Researcher: A tryptophan on a strand marks our site on large ribosomal subunit protein eL31 from Thermoplasma. The binder is a nanobody, numbered sequentially along its chain.

Target: MADETVAQEVIINVPLRDAKASSRKRRADTAVSILRNFVSKKMKIDKGKIWIDPKVSEKIWERGREHIPSKMSVKVIKLEEGTTEIIMP

Starting nanobody: QVQLVEYGGGSVQAGGYLRLSCVASGSIDNIFFMGWYRQAPGKERELVASILRNGNTDYADSVKGRFTISRDNAKNTVYLQMNSLKPEDTAVYYCAARLPGIVGKLYWGQGTQVTVSS

Backbone model:
């Protein structure tokens, strides 16, 4: 089918260093929450309508749940039906 | 690949009800978005109701309070309960789904006719 449903597509850099304020066991989960919140706020998108590709989550915790990156680049794709996908660039 | 098949269309009198179902098959794990669209003759296809994997629902203003979308993840099925039907609801109804991570791909069923006579 046609790609008319893609309304916007951007690559953004997301700071994740605030996740280090969380307990070591929760840093990865906190980082995913920070990512979702940052995109929601920056792009003015309902957090409940954001889907995060598991490959993004895997990148966040690839060195273990306690050793997350301080920042991360992601591709954000807004769709015409009002949903948003976050994928690796 | 995903296949969507709609069931439950038909003809009813105004004030009546119908329940549509849409069964998804194929590589259907983690379907995030499912929705019902409709297209009346000479009009653009419009989103009628949608449901996300987390349970969030949205409805077009023209059907709020009359239509209810629901989802049975175990059966990979989405339903549209249509109450208080009006002649202006007459259209071909299409089920649609978006697989996560496949940008721009909205999968469509074949459509099912709903006809509401006065």

Modeller: None of these nanobodies has been made or assayed; structures and outcomes alike are computed. Each trial mutates the incumbent, the best design so far.

Researcher: What's F32V+F33N+N56K likely to do to binding?

Modeller: Likely diminish it greatly. In the incumbent's CDR1, Phe32 rests against target Lys49, Trp51 and Thr83, and Phe33 against target Glu81, while CDR2's Asn56 grazes target Gly48. The variant has no reliable placement. Losing both rings may hollow out the interface, though the mutations can't be judged separately.

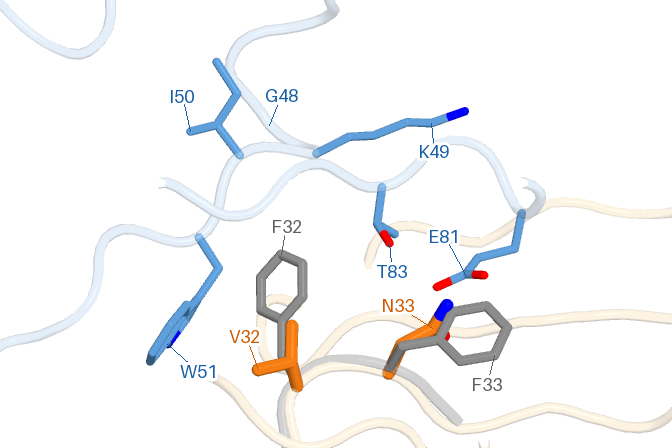
F32V+F33N overlaid on the incumbent's pose, with old side chains gray, new ones orange, and target residues, including Lys49, Trp51 and Glu81, blue. In every panel, a dashed line is a polar contact in that particular model; some don't hold up in repeat predictions, and the text doesn't count them.

Researcher: Explain what F32L+L99F+L106W does to binding.

Modeller: It is predicted to impair binding severely. The binder gives up the Phe32 ring and adds bulk in CDR3, where Leu99 only brushes target Glu85, and Leu106 target Met1 and Thr5. No dependable pose emerges, so either lost packing or crowding could be responsible.

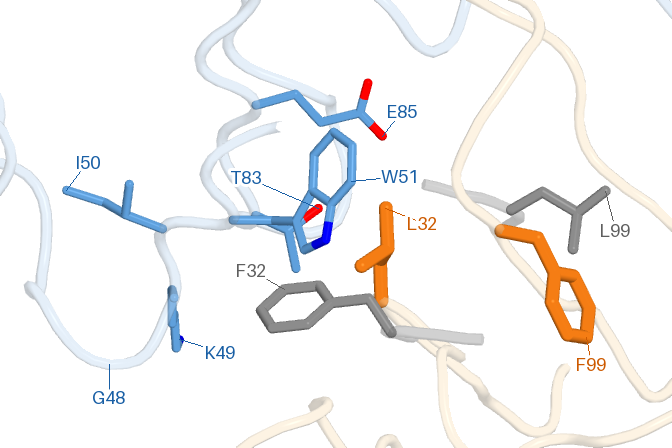
F32L+L99F overlaid on the incumbent's pose, near target Trp51, Thr83 and Glu85.

Researcher: True or false: L99N+P100A+I102L would cost some binding.

Modeller: False; predicted binding is about the same, so the incumbent stays. In CDR3, Ala100 meets target Trp51 as proline did, Asn99 still skims target Glu85, and Leu102 just reaches that glutamate, whereas Ile102 had no lasting partner. Positions 99 and 102 look peripheral.

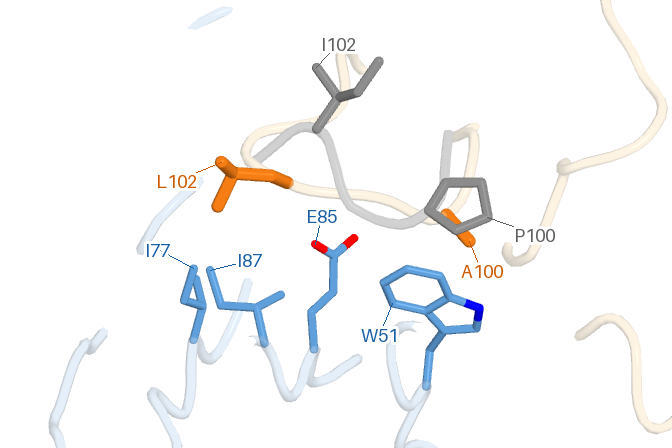
P100A+I102L with target Trp51, Ile77 and Glu85.

Researcher: How does N54Y+P100I+V103L alter the interaction?

Modeller: The modelled interaction is greatly diminished. The binder's Asn54, in CDR2, hydrogen-bonds to the backbone of target Gly48, while Pro100 and Val103 lie against target Trp51 and Ile77. All the replacements are larger and might not fit, but the variant's position is too uncertain to tell.

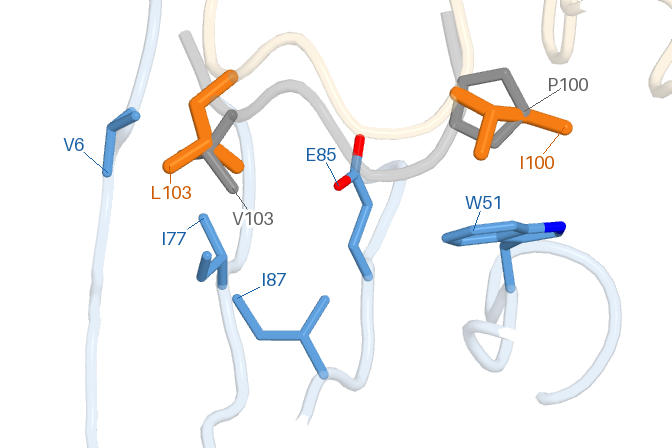
P100I+V103L with target Trp51, Ile77 and Ile87.

Researcher: What's L106H likely to do?

Modeller: Likely nothing to binding. In place of leucine's glancing contacts, this CDR3 histidine sits against target Thr5 and hydrogen-bonds to target Glu81. Binder Arg98 also gains a salt bridge to target Glu85. The cost of stripping water from polar groups may offset those gains. The incumbent stays.

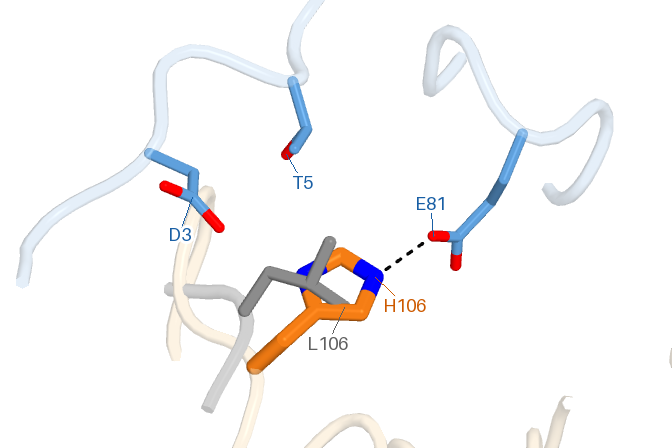
L106H with target Asp3, Thr5 and Glu81.

Researcher: Explain what P100W does.

Modeller: It impairs predicted binding. The binder's compact proline lies against target Trp51, and with tryptophan there the complex is poorly defined. An aromatic neighbour doesn't guarantee stacking, and this loop may be unable to present an indole at a useful angle.

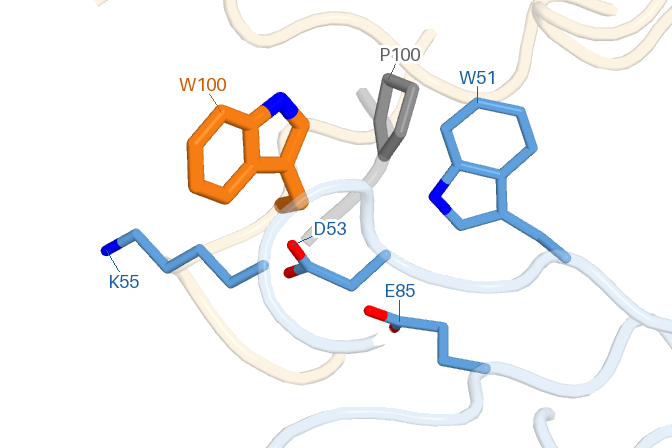
P100W with target Trp51, Asp53 and Glu85.

Researcher: True or false: F33A would cost some binding.

Modeller: True; a large loss is predicted, with no trustworthy pose. This isolates the binder's Phe33, which leans on target Glu81. Glutamate has a nonpolar stem that a ring can cover, and alanine's methyl is probably too short to do so.

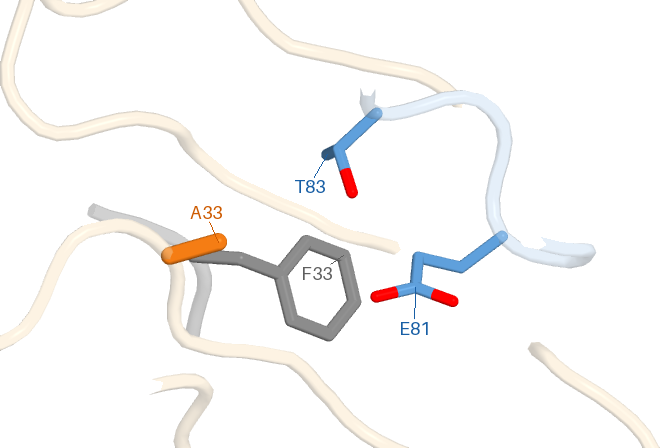
F33A with target Glu81 and Thr83.

Researcher: How does N56V+V103I+L106H alter the interaction?

Modeller: The computed interaction is enhanced, and this becomes the incumbent. Binder Val56 settles against target Gly48 and Lys49, where asparagine only grazed the glycine. Ile103, a carbon larger than valine, keeps target Ile77 and adds Leu79. Binder His106 hydrogen-bonds to target Glu81.

Elsewhere, the binder's Leu47 and Asp58 gain packing against target Glu81 and Lys49 respectively, its Arg98 trades a hydrogen bond with target Thr5 for one with Thr83, and its Phe32 leaves target Lys49. Since L106H alone is neutral, the added hydrophobic contact plausibly helps, but no single mutation can take the credit.

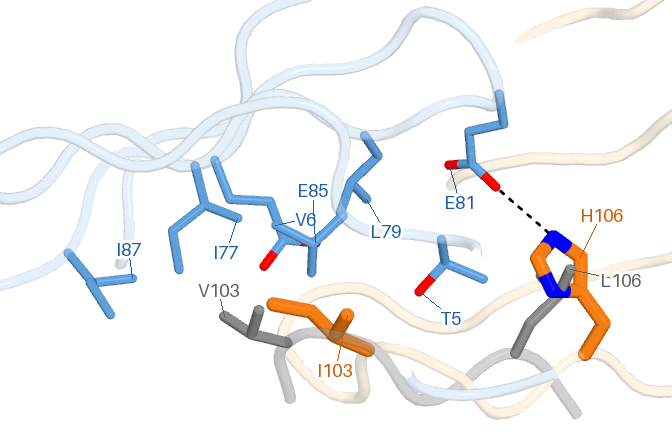
V103I+L106H with target Thr5, Ile77, Leu79 and Glu81.

Researcher: What's L52Y likely to do to binding?

Modeller: Likely nothing, so leucine stays. This CDR2 tyrosine keeps leucine's contacts with target Lys49 and Thr83 and adds hydrogen bonds to the target backbone at Glu81 and Thr83. But neighbouring contacts shift, and binder Asn54 loses its hydrogen bond to target Gly48. Gains and losses may cancel.

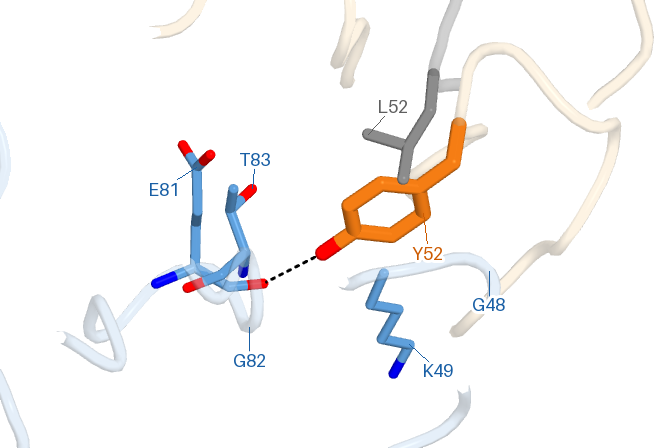
L52Y with target Lys49, Glu81 and Thr83.

Researcher: Explain the effect of F32M+F33W+R98Y.

Modeller: It is expected to impair binding badly. The incumbent's Arg98, in CDR3, lies along target Leu79 and Glu81, forms salt bridges with Glu81 and Glu85, and hydrogen-bonds to Thr83. Tyrosine can't supply that charge. Both CDR1 phenylalanines change too, and no credible pose remains to separate the causes.

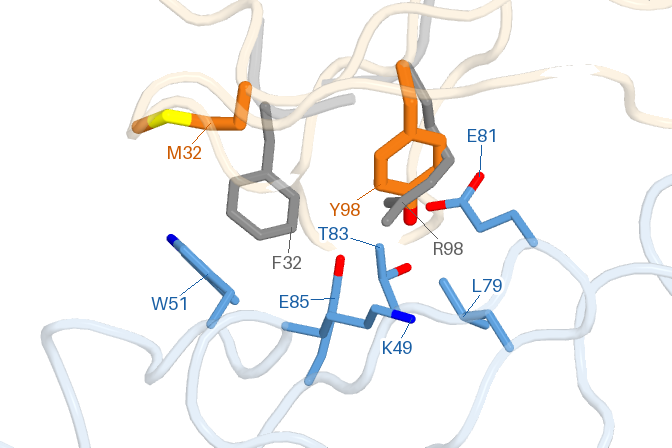
F32M+R98Y overlaid on the incumbent's pose, near target Trp51, Glu81 and Glu85.

Researcher: True or false: P100A+K105I+H106L would cost some binding.

Modeller: True; much of the predicted binding is lost. In CDR3, Ala100 still meets target Trp51, and Ile105 reaches target Glu4, where lysine had no stable contact. Leu106 touches target Thr5 and pairs its backbone with that of target Asp3, but histidine's bond to target Glu81 is gone. Binder Leu47 and Val56 also lose their packing, so gains at the target's N-terminus may come at the main patch's expense.

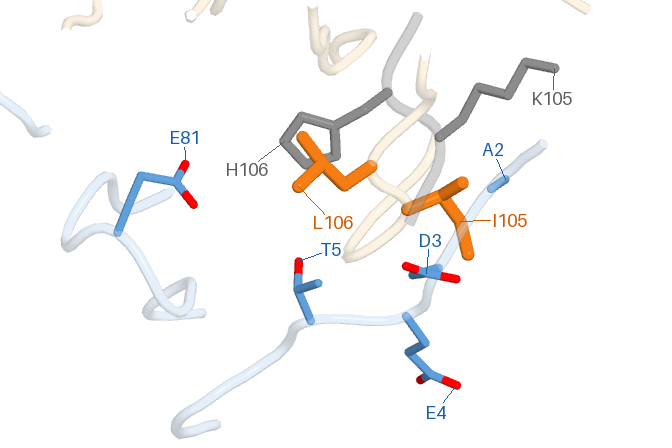
K105I+H106L with target Asp3, Glu4, Thr5 and Glu81.

Researcher: How does P100S alter the interaction?

Modeller: The predicted interaction is sharply diminished, and the binder can't be placed reliably. Serine puts a hydroxyl where proline offered a nonpolar ring to target Trp51. That may be a poor match, or the loop may change shape.

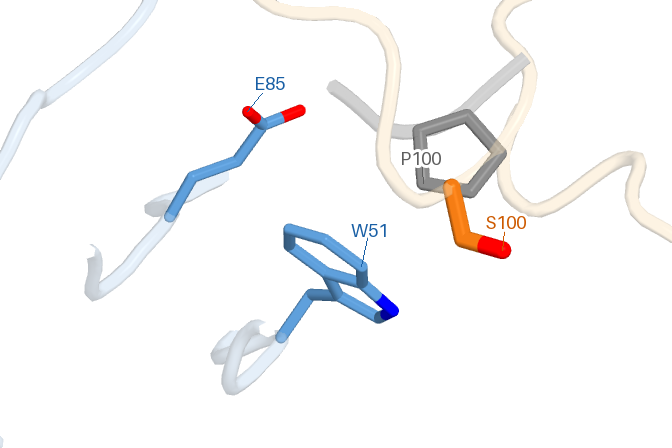
P100S with target Trp51 and Glu85.

Researcher: What's V56S likely to do to binding?

Modeller: Likely diminish it. Serine doesn't maintain valine's contacts with target Gly48 and Lys49. Binder Phe32 regains that lysine, but the binder's Leu47, Asp58 and Ile103 each lose some packing. Valine's methyl groups probably suit the lysine's hydrocarbon stem and help seat CDR2.

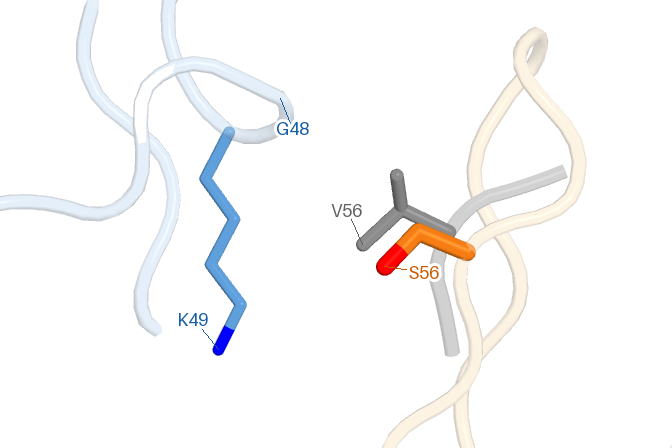
V56S with target Gly48 and Lys49.

Researcher: Explain what L52N+D58G+H106Q does.

Modeller: It greatly impairs modelled binding, leaving no convincing pose. CDR2 loses Leu52's nonpolar contact with target Lys49 and Thr83, along with Asp58's salt bridge to that lysine. In CDR3, glutamine may not reproduce histidine's bond to target Glu81. Any of these could contribute.

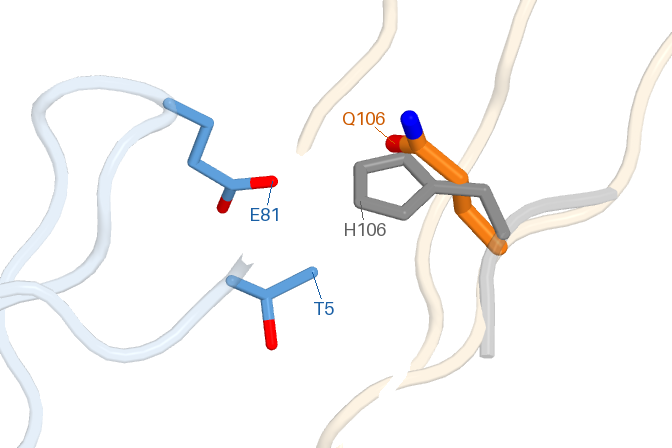
H106Q overlaid on the incumbent's pose, near target Thr5 and Glu81.

Researcher: True or false: F33L+V56F+R98K would cost some binding.

Modeller: True; the predicted loss is large and the pose uncertain. Lysine keeps the charge of binder Arg98 but lacks the broad guanidinium that can link target Glu81, Thr83 and Glu85. The binder also loses a ring beside target Glu81 and gains one beside Gly48 and Lys49, so lysine alone can't be blamed.

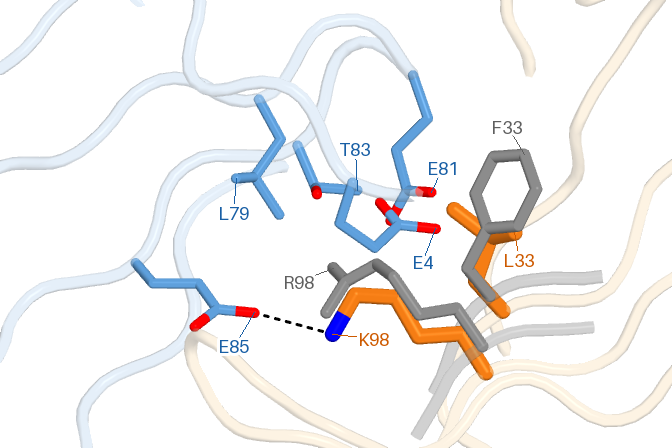
F33L+R98K with target Leu79, Glu81, Thr83 and Glu85.

Researcher: How does F32L alone alter the interaction?

Modeller: The computed interaction is greatly diminished, with no well-defined complex. Leucine is still hydrophobic, which suggests that the size and flat face of the binder's Phe32 matter against target Trp51 and Thr83.

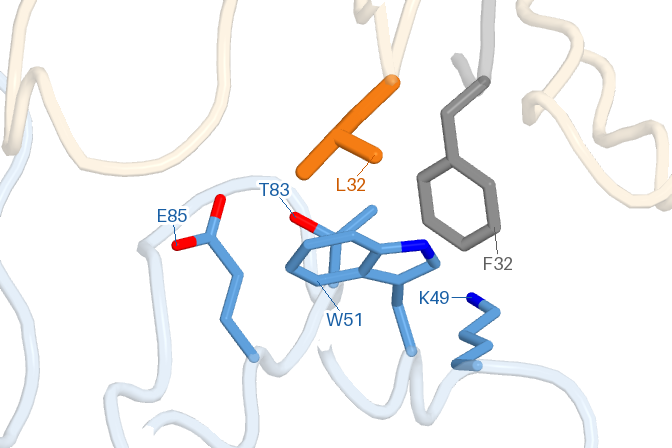
F32L with target Lys49, Trp51 and Thr83.

Researcher: What's R53F likely to do to binding?

Modeller: Likely diminish it severely; the variant has no reliable docking position. The contacts don't explain this, since the binder's Arg53, in CDR2, only brushes target Trp51.

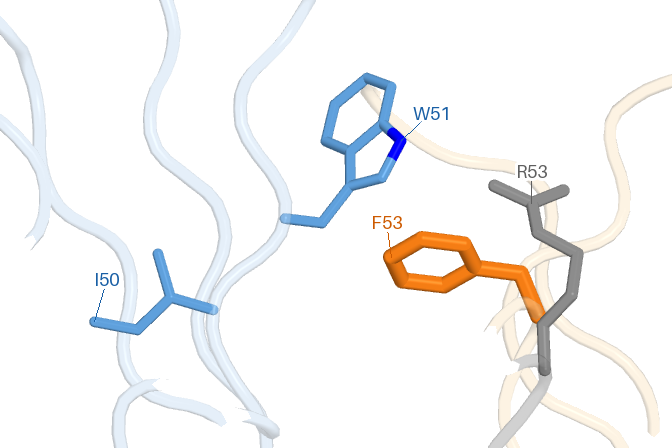
R53F with target Ile50 and Trp51.

Researcher: Explain the effect of D58Y+G101Y+G104N.

Modeller: It is predicted to impair binding heavily, and the pose becomes unclear. The binder loses Asp58's salt bridge to target Lys49. In CDR3, Gly101 bonds through its backbone to target Glu85, while Gly104 has no consistent partner. Replacing glycines may distort the loop, but that can't be separated from losing the charge.

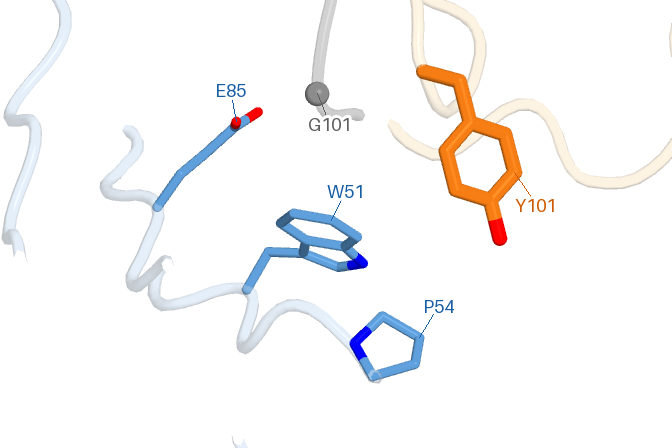
G101Y overlaid on the incumbent's pose, near target Trp51, Pro54 and Glu85.

Researcher: True or false: P100G would cost some binding.

Modeller: False; a large gain is predicted, making this the incumbent. Glycine only skims target Trp51 and Glu85, whereas proline sat against the tryptophan. Binder His106 gains packing with target Thr5, and binder Trp108 loses it with target Met1. Those contacts hardly explain the gain. Glycine may allow a backbone turn that proline, serine and the other residues tried here disfavor.

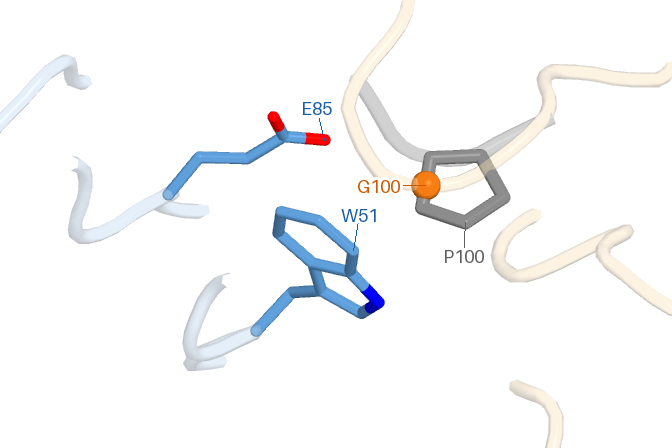
P100G with target Trp51 and Glu85.

Researcher: Which design is best overall?

Modeller: That one, carrying N56V+P100G+V103I+L106H. Its predicted binding is far better than the starting design's, with moderate confidence in the interface.

Final nanobody: QVQLVEYGGGSVQAGGYLRLSCVASGSIDNIFFMGWYRQAPGKERELVASILRNGVTDYADSVKGRFTISRDNAKNTVYLQMNSLKPEDTAVYYCAARLGGIIGKHYWGQGTQVTVSS

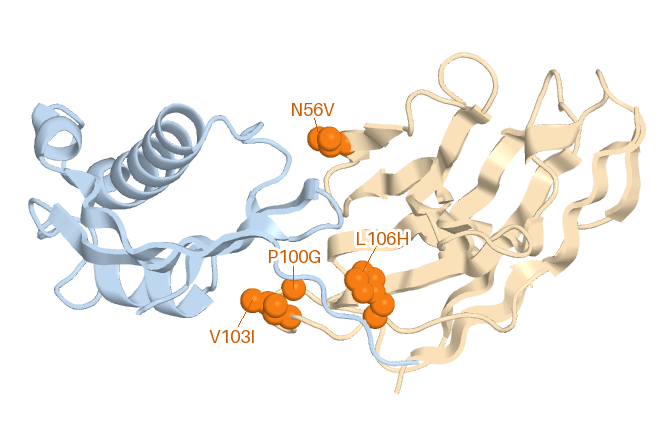
The final complex, target pale blue and binder pale orange, with N56V+P100G+V103I+L106H as orange spheres.

Researcher: What does this target want from a binder?

Modeller: The predictions favor phenylalanines at binder positions 32 and 33, covering target Trp51, Thr83 and Glu81, with glycine at binder position 100, a small hydrophobe like valine at 56, and Arg53 retained. Single mutations support each choice.

Contacts and combined mutations add less certain preferences. The binder's Arg98 complements target Glu81 and Glu85, while its Leu52 and Asp58 offer target Lys49 nonpolar packing and an opposite charge. Its Ile103 covers target Ile77 and Leu79. Hydrogen bonds run from the binder's Asn54, His106 and Gly101 backbone to target Gly48, Glu81 and Glu85 respectively.

The predictions disfavor shrinking the CDR1 rings, serine at binder position 56 or 100, and tryptophan at 100. Extra hydrogen bonds alone, as with L52Y or L106H, bring no predicted gain in binding.